# A minibinder against a putative streptococcal bacteriocin transport accessory protein

The starting design was a 77-residue minibinder that lay against its target, a putative bacteriocin transport accessory protein from Streptococcus, with three helices and a long C-terminal loop. All structures and outcomes here were computed, and no affinity measurement backs them.

Target sequence (possibly one domain of the protein): MSLTVIMLAACGHSTSQSQENLEAEQVEIYKEAVADLQEISLDQAIDKIANSENFILYLGRPTCDYCNIFVPKLAQAYQDKSVTIYYVDSDKADEQTFNDFTSHFKIKTVPNFSYYADNQQIDSLVKGSESSVEEIKAFIDRYGVKD

Starting binder: QPPRLTPMQRRYLEAFLERPPTGRRSRRSRRRRSREEAARWARMRRRLREALDRGDDEAAFAALSARLPDEPIDPDP

In silico complex, binder last:
């Protein structure tokens, strides 16, 4: 008799809350998806570069749809690797520091997946979110440092 | 060996597909999608859903590698 009453989402506010719940769930699942990476602050990434460390950095954010399609491919490519990959969440970065960093290294888009050595950005994954799992694997294999 | 989705990766993609592509995802991304870009996103999402429904993990990863322009660095802070 009143199936339409149930289906009306007669609580328009519950529709809005359902959408907010999905967004929050996506952010939490994103955190789980990147949990195997070593999350660092942008300042820490800058310090690593300044100290001439060699490392791969993923720069992205959970609020970016392109990052959301990249991360599952990165997780698959990183599976069974014994190298460390660092991650900076651009949503957590100080705005001025982020703008200075991306301007300096000429980073135009996210996701950005780059190798740093000798105080320089040596290489980047050119296809970004279009990269295949195999292309990401090859980048990790080329630049990943095993200990 | 061909790539396989873990249970957590599958949940991730299903949650992603449940969100509207143009909802309140992020206020920082104010770039308007062209009709062609929107059509590419819609095709990718359809292919991904079909692959997940039939358990075809290779097809799922292929869908995720569709030609889509990357998100510009925060055009407004």
């Amino acid at each position: 008799m009143s199936l339409t009453v149930i289906m009306l989402a007669a609580c328009g506010h519950s529709t809005s809350q359902s959408q907010e719940n999905l967004e929050a769930e996506q952010v939490e699942i994103y955190k789980e998806a990147v949990a195997d990476l070593q999350e660092i602050s942008l300042d820490q990434a800058i310090d690593k570069i300044a100290n001439s460390e060699n490392f791969i950095l993923y720069l992205g954010r959970p609020t970016c749809d392109y990052c959301n399609i990249f991360v599952p491919k990165l997780a698959q490519a990183y599976q069974d690797k014994s190298v460390t990959i660092y991650y900076v969440d651009s949503d957590k970065a100080d705005e001025q520091t982020f703008n200075d960093f991306t301007s300096h290294f000429k980073i135009k888009t996210v996701p950005n997946f780059s190798y740093y050595a000798d105080n320089q950005q040596i290489d980047s994954l050119v296809k970004g979110s279009e990269s295949s799992v195999e292309e990401i694997k090859a980048f990790i294999d080329r630049y990943g440092v095993k200990d | 060996q061909p790539p396989r989705l873990t249970p957590m990766q599958r949940r991730y993609l299903e949650a992603f597909l449940e969100r509207p592509p143009t909802g309140r995802r992020s206020r920082r991304s104010r770039r308007r999608r062209s009709r062609e870009e929107a059509a590419r996103w819609a095709r990718m999402r359809r292919r991904l859903r079909e692959a997940l429904d039939r358990g075809d993990d290779e097809a799922a990863f292929a869908a995720l590698s569709a030609r889509l322009p990357d998100e510009p660095i925060d055009p407004d802070p």

On binder helix 1, Y12 sat among target I29, Y30, A33, N68 and P72. Helix 2 brought binder E37 and W41 to target Y66, while helix 3 set binder F61 and L64 around target K73. The C-terminal loop ran past target S129 and E130 and placed binder I73 in a largely nonpolar site that included target F98, I107 and V110.

Each trial made one or more swaps in the baseline, the best design up to that point, and was judged against it. Swaps always refer to binder residues.

1. L68A ranked lower than the baseline and was dropped. The leucine, in the C-terminal loop, had rested against target Y66 while its backbone hydrogen-bonded to target E130. The alanine variant could not be placed with confidence. Since alanine can still make backbone hydrogen bonds, the likelier cost was the loss of nonpolar surface against the tyrosine ring.

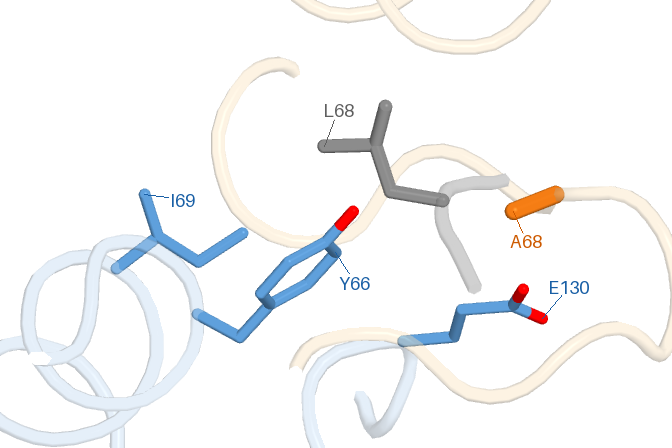
L68A, with the variant laid onto the earlier design's pose, showing the old side chain in gray, the new one in orange and target Y66, I69 and E130 in blue. Here and below, any dashes link polar atoms that lie close in one sampled model; only those that persist from model to model count as bonds in the text.

2. M8N left the ranking about where it was, and the baseline stood. The methionine on helix 1 had touched target E32 and A33, whereas the shorter, polar asparagine found no consistent partner. That contact apparently contributed little.

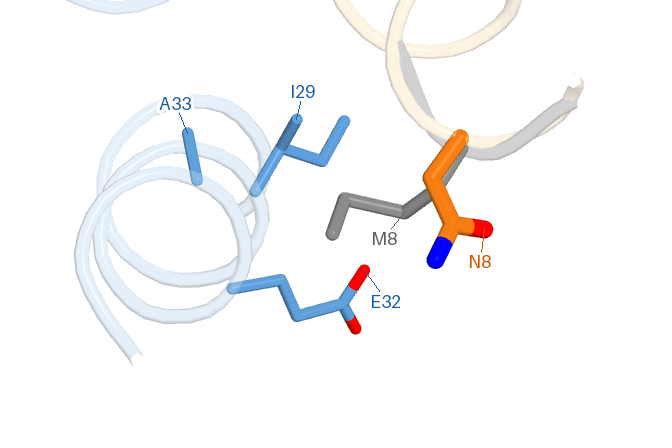
M8N beside target I29, E32 and A33.

3. With D70E/P72A, the modelled interaction got weaker, and neither swap was kept. Binder D70 had lain against target T109 and G128 and hydrogen-bonded to target S129, but glutamate held no stable contact there. Binder position 72, in the same loop, only grazed the target as either proline or alanine. The pose shifted: binder E18 reached target L22 and binder R19 hydrogen-bonded to target Q26, while the losses included the backbone bond from binder P69 to target Y66. The longer acid may have fitted poorly, or removing proline may have loosened the loop; the trial did not separate the two.

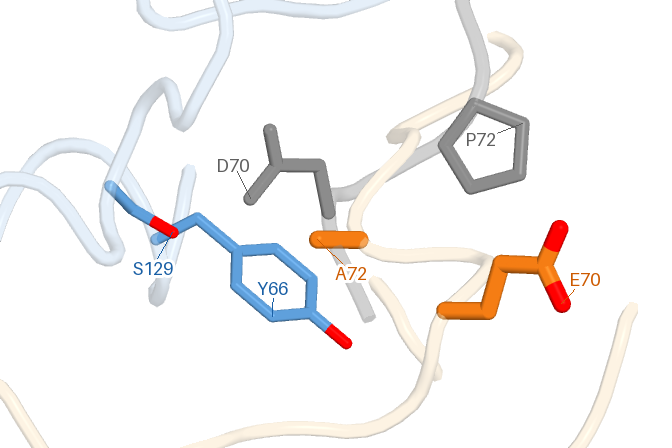
D70E/P72A near target Y66 and S129, with the old binder laid onto the new pose.

4. The modelled interface deteriorated with L13Y, which was discarded. Leucine on helix 1 had made a nonpolar contact with the ring of target P72. No reliable pose emerged for the tyrosine variant. A plausible reading is that a larger, more rigid side chain with a polar tip did not fit the space leucine had filled.

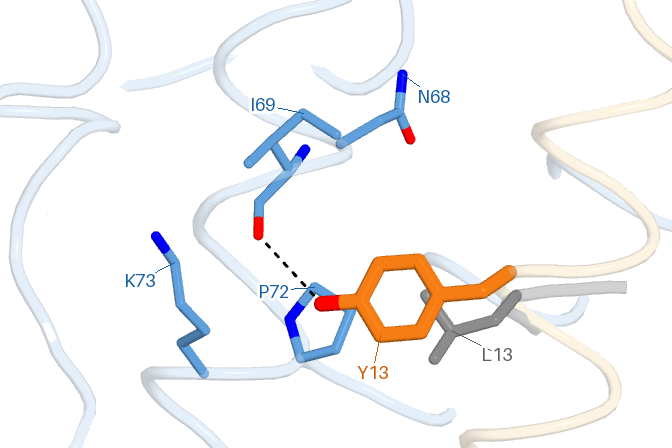
L13Y with target N68, I69, P72 and K73.

5. E37Y weakened the modelled interaction and was not carried forward. The glutamate on helix 2 had hydrogen-bonded to target Y66, and with tyrosine in its place the binder's position became uncertain. Tyrosine can hydrogen-bond too, but its hydroxyl sits at the end of a bulky ring, so it probably could not reproduce the carboxylate's geometry.

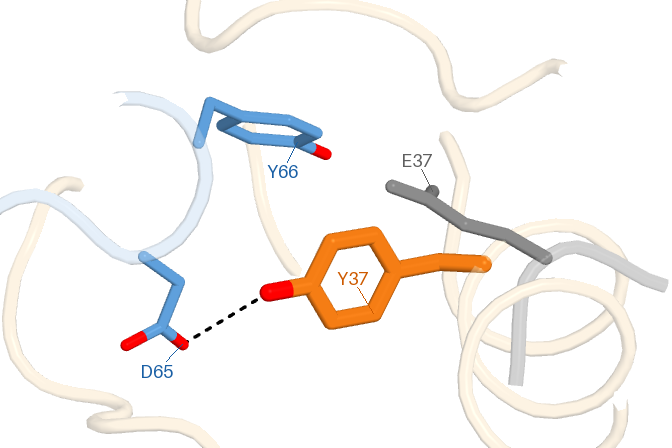
E37Y next to target D65 and Y66.

6. E71S ranked about level with the baseline, which stayed in place. The loop glutamate had formed a salt bridge with target R61, touched target C64, Y66 and V110, and paired its backbone with that of V110. Serine instead hydrogen-bonded to target E130, and binder R67, P69 and D70 lost contacts as well. Meanwhile, binder D76 took up a salt bridge with target R61. This handover to another acid may explain why removing such a well-connected side chain made so little difference.

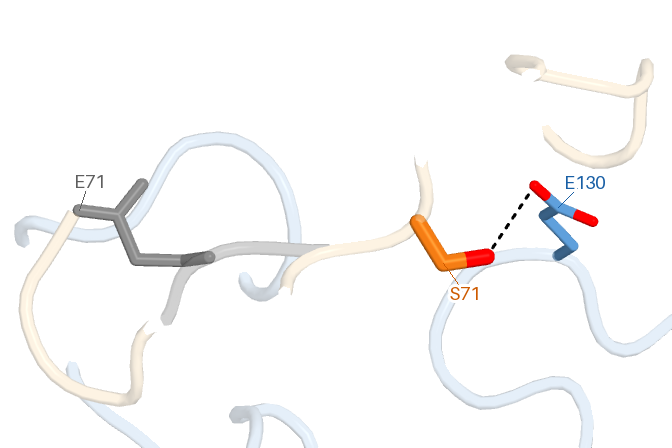
E71S and target E130, with the old binder laid onto the new pose.

7. F61N/A66V ranked far lower and was rejected. Binder F61 on helix 3 had lain against target K73, Q76 and V133, while binder A66 had only brushed target E130. The variant had no dependable placement. Replacing a broad aromatic face with a small amide seems the likelier cause, given how much more F61 had touched, although the valine may have added to the damage.

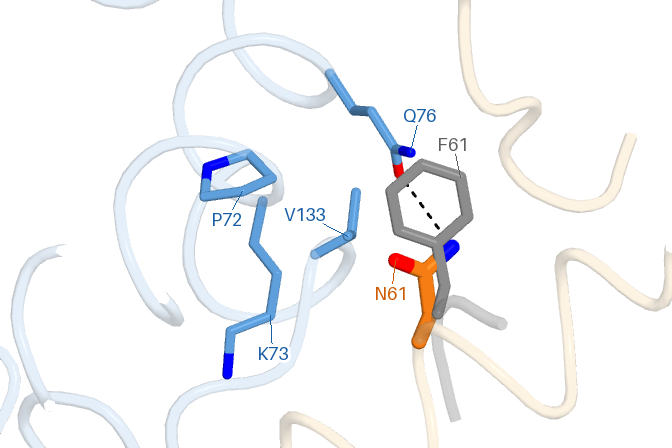
F61N among target P72, K73, Q76 and V133.

8. After F16H/I73Q the modelled interaction was weaker, so the baseline was retained. Binder F16 on helix 1 had contacted target N68 and I69, with a backbone hydrogen bond to target Q26. Binder I73 had nestled among target F98, T102 and I107 through V110, its backbone paired with that of target K108. The new complex was too uncertain for its contacts to be read. Both swaps put polar groups where nonpolar side chains had met the target, and either could have been responsible.

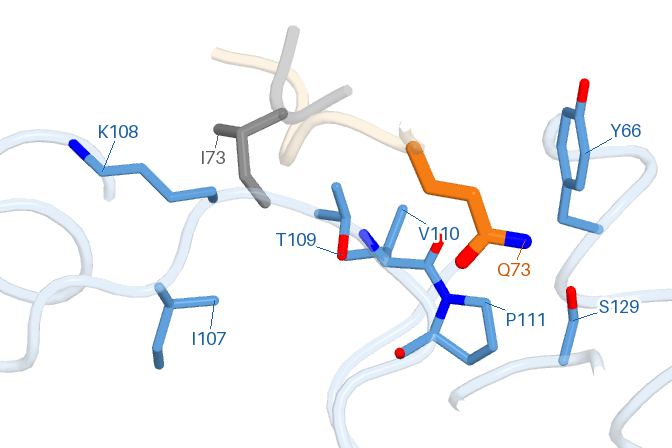
I73Q, with the variant laid onto the earlier design's pose, alongside target Y66, I107, K108, T109, V110, P111 and S129.

9. Y12F/D70T made no appreciable difference to the ranking and was not adopted. Phenylalanine stayed against target I29, Y30, N68 and P72 but lacked the tyrosine's hydrogen bonds to target Q26 and N68. Threonine at binder position 70 touched target T109 without the aspartate's bonds to target S129, and neighbouring binder E71 lost its backbone pairing with target V110. The result suggested that these hydrogen bonds were dispensable, at least while the ring at binder position 12 stayed seated.

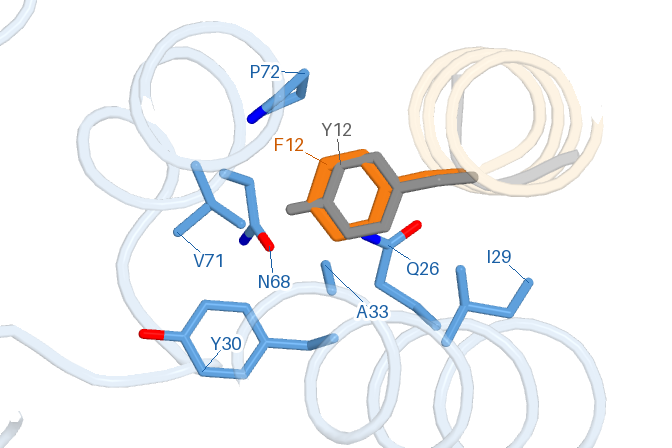
Y12F surrounded by target Q26, I29, Y30, A33, N68, V71 and P72.

10. With R25S the modelled interaction was essentially unchanged, and the baseline remained. The arginine, in the loop between helices 1 and 2, had leaned on target T63, whereas serine made no lasting contact. Far along the chain, binder D70 and E71 lost their hydrogen bonds to target S129 and V110, respectively. Neither the arginine contact nor those loop bonds appeared essential.

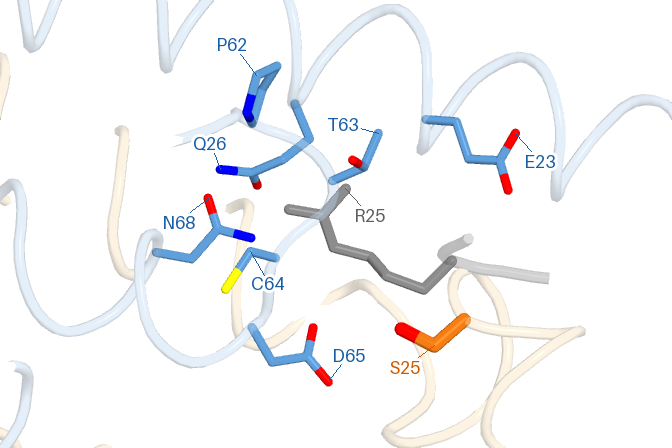
R25S with target E23, Q26, P62, T63, C64, D65 and N68.

11. W41T/M44F made the modelled interface deteriorate sharply and was set aside. Binder W41 on helix 2 had covered target D65, Y66 and I69 and hydrogen-bonded to Y66. Binder M44, a turn away, had scarcely reached target I69. The prediction did not settle on a trustworthy arrangement for the variant. Threonine is short and favors helices poorly, so it may have left that patch uncovered, while the rigid phenylalanine may have crowded it. The loss could not be assigned to either swap alone.

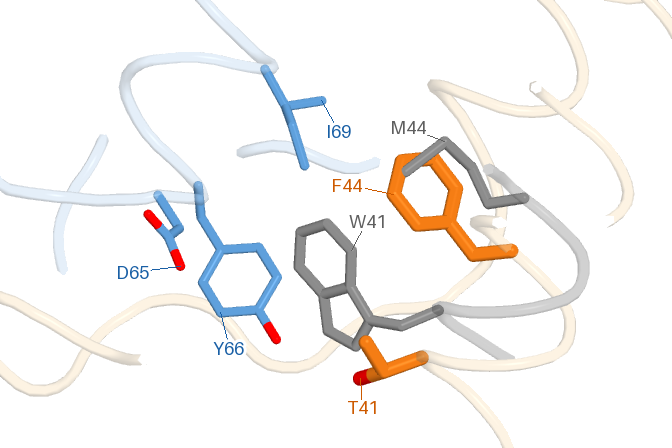
W41T/M44F facing target D65, Y66 and I69.

12. Y12S ranked below the baseline and was not kept. Serine removed the ring that had sat among target I29, Y30, A33, N68 and P72, and the binder's placement became doubtful. Trial 9 offered a useful comparison, since a ring without a hydroxyl had been tolerated there, whereas a hydroxyl without a ring was not tolerated here. This part of the target therefore seemed to depend mainly on the bulk and nonpolar surface of the side chain.

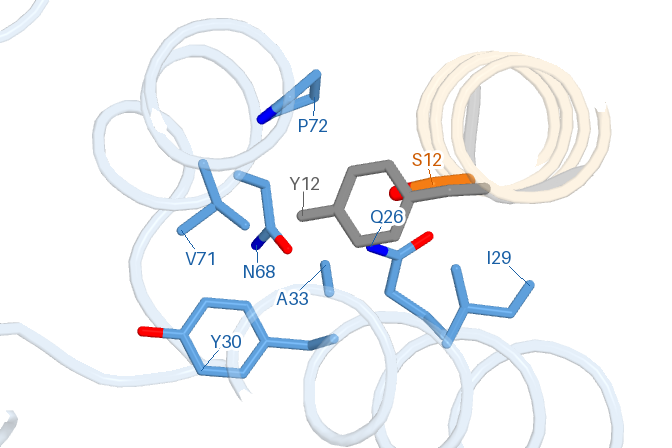
Y12S at the site formed by target Q26, I29, Y30, A33, N68, V71 and P72.

13. The ranking held roughly steady with F16V/D70S, leaving the baseline as it was. Valine only skimmed target Q26 and N68, giving up the phenylalanine's contact with target I69, and serine kept none of the aspartate's hold around target S129. Helix 1 also traded contacts. Binder Q9 hydrogen-bonded to target Q76 and binder R11 met target I29, while binder M8 left target E32 and binder Y12 lost its bond to the backbone of target N68. The gains may have offset the losses, and neither F16 nor D70 looked indispensable to the binder.

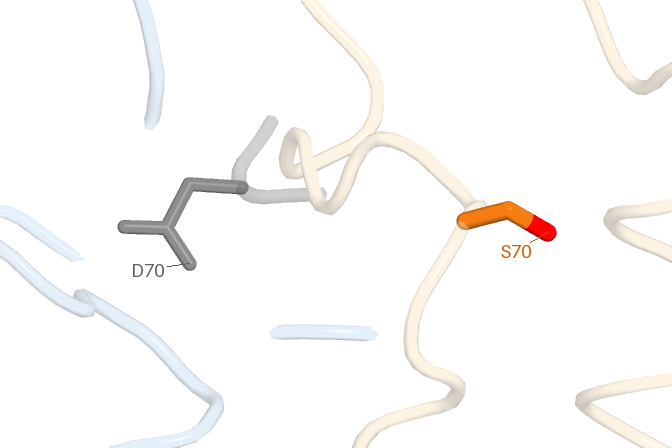
D70S, with the old binder laid onto the new pose and no target residue close enough to be drawn.

14. F16L/L64V gave a much weaker modelled interaction and was dropped. Binder L64 on helix 3 had pressed against target I69 and K73, with a backbone hydrogen bond to K73, and binder F16 had reached the same I69 from helix 1. The variant could not be positioned reliably. Because a smaller residue at position 16 had been tolerated in trial 13, suspicion fell on L64V or on trimming both neighbours of target I69 at once, though a poor fit of leucine itself was not excluded.

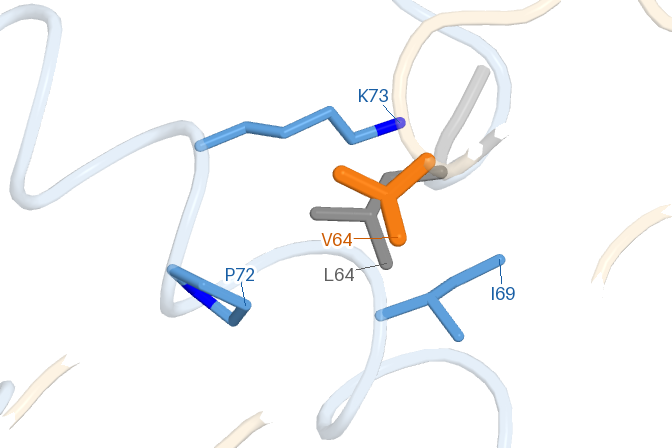
L64V beside target I69, P72 and K73.

15. L64V/A66V ranked lower, and the baseline was kept. Binder V64 preserved the leucine's contacts with target I69 and K73, including the backbone bond, and binder V66 stayed at the fringe of target E130, as alanine had. Binder Q9 and R11 gained contacts with target Q76 and I29, while binder M8 left target E32 and binder L68 lost its backbone bond to target E130. These contacts did not clearly explain the drop. Valine's shorter reach and lower helix preference at position 64 would fit both this trial and trial 14, but that swap was never tested alone.

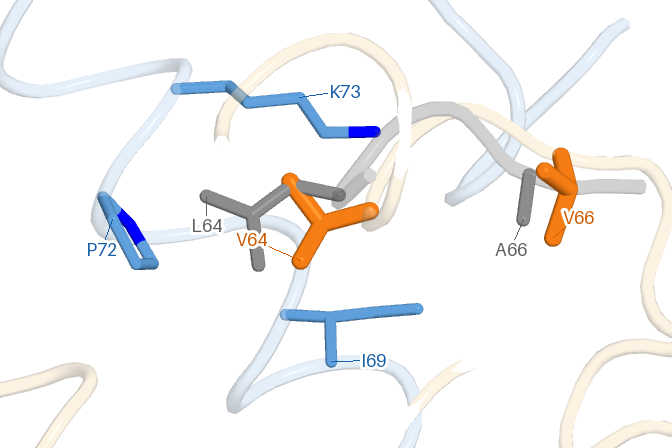
L64V/A66V with target I69, P72 and K73.

16. Under R28E/I73Y the modelled interface deteriorated, and the pair was discarded. Binder R28, a loop residue, had hardly met target S90, whereas glutamate formed a salt bridge with target R61 and touched target V110. Tyrosine at binder position 73 left the isoleucine's site for target K127 and E130, hydrogen-bonding to the target backbone at V126 and K127. Binder L68 lost its hold on target Y66 and E130, and binder R67 came close to the similarly positive target K127. The tyrosine may have been too large for the original site, or the new glutamate may have competed with the C-terminal loop for that surface.

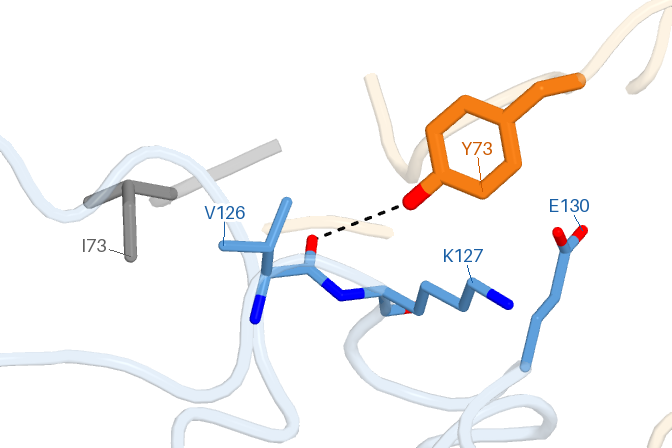
I73Y near target V126, K127 and E130, with the old binder laid onto the new pose.

17. R19E/E71S fell below the baseline in the ranking and was not adopted. Binder R19, just past helix 1, had lain along target L22 and Q26 and formed a salt bridge with target D65, while binder E71 had paired with target R61. No convincing pose was found for the variant. E71S alone had been neutral in trial 6, which pointed to R19E, by itself or in combination. The charge reversal would have set one acid against another where there had been attraction.

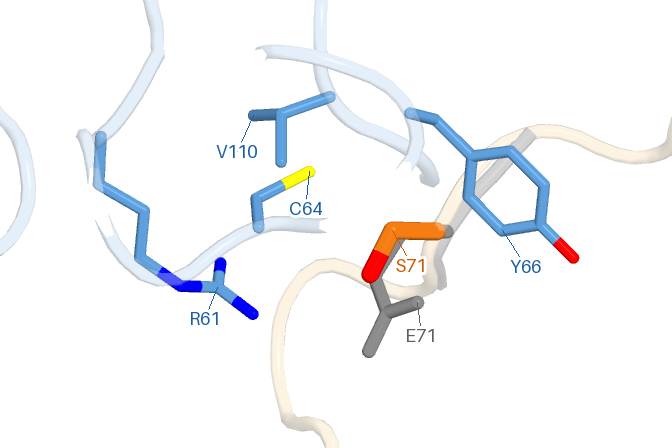
E71S with target R61, C64, Y66 and V110.

18. A15V ranked far higher and became the new baseline. Alanine on helix 1 had made only glancing contact with target Q26 and I29. Valine settled against both and also reached target E25, while binder Y12 gained a contact with target V71. The added methyl groups probably filled a gap between the binder and target helices, and they may have helped seat the nearby tyrosine. As the only swap, A15V accounted for the gain.

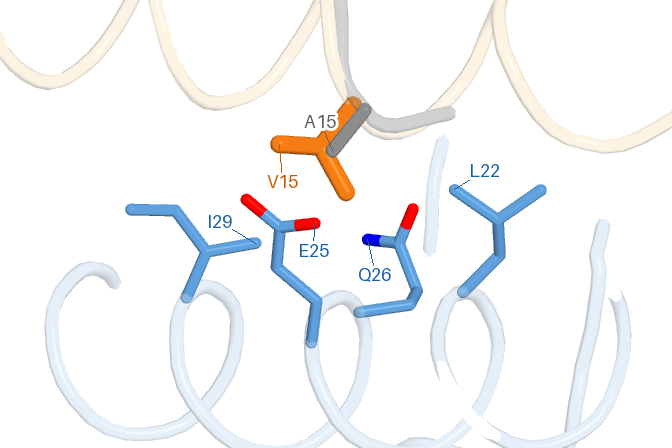
A15V facing target L22, E25, Q26 and I29.

19. W41M/S65D, made on the A15V baseline, strengthened the modelled interaction, and both swaps were carried forward. Methionine kept the tryptophan's nonpolar contacts with target Y66 and I69, without its hydrogen bond or its contact with target D65. On helix 3, binder S65 had hydrogen-bonded to the backbone of target S131; aspartate instead formed a salt bridge with target K73 and touched target S132. Binder M44 closed onto target I69, and binder Q9 and the backbone of binder T22 hydrogen-bonded to target Q76 and D65, respectively. Binder Y12, L68 and P69 lost hydrogen bonds. The new charge pair, the flexible methionine or both could have produced the gain.

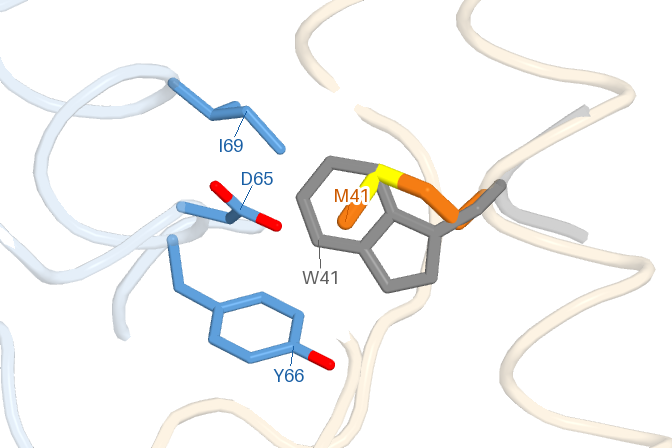
W41M against target D65, Y66 and I69.

The best design overall was A15V/W41M/S65D. It ranked far higher than the starting design, and its interface was predicted with confidence.

Final binder: QPPRLTPMQRRYLEVFLERPPTGRRSRRSRRRRSREEAARMARMRRRLREALDRGDDEAAFAALDARLPDEPIDPDP

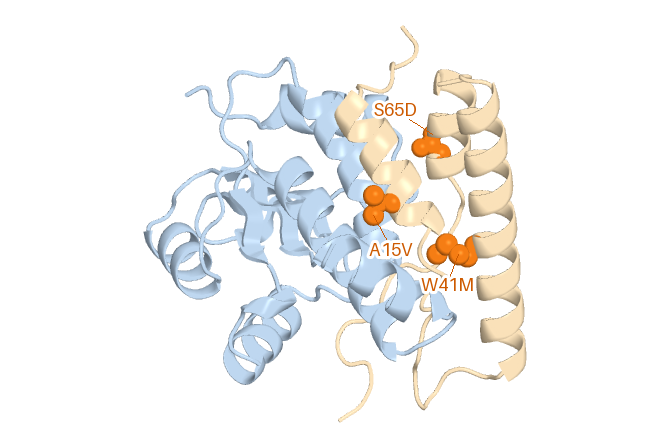
The whole final complex, with the target in pale blue, the binder in pale orange and the side chains changed by A15V/W41M/S65D as orange spheres.

For this target, the predictions favored well-fitted nonpolar contact supported by complementary charges. On binder helix 1, that meant an aromatic ring at position 12 between target I29, Y30 and P72, leucine rather than tyrosine at 13, and valine at 15 against target E25 and Q26, the clearest single gain. Around target Y66 and I69, they favored a sizeable nonpolar residue at binder position 41, glutamate at 37, and leucines at 64 and 68. Binder F61 and I73 also appeared to carry the interface, though the evidence for them, as for positions 41 and 64, came from paired swaps. With the same caution, the preferred charges were binder R19 opposite target D65 and an aspartate at binder position 65 opposite target K73.

Binder positions 8, 25 and 71 tolerated smaller polar residues, as did 70 in paired swaps, and several hydrogen bonds could be lost at little predicted cost. The changes to avoid, as far as the predictions went, were replacing the nonpolar anchors with small or polar side chains, reversing the charge facing target D65, and putting a bulky tyrosine at binder position 13, 37 or possibly 73.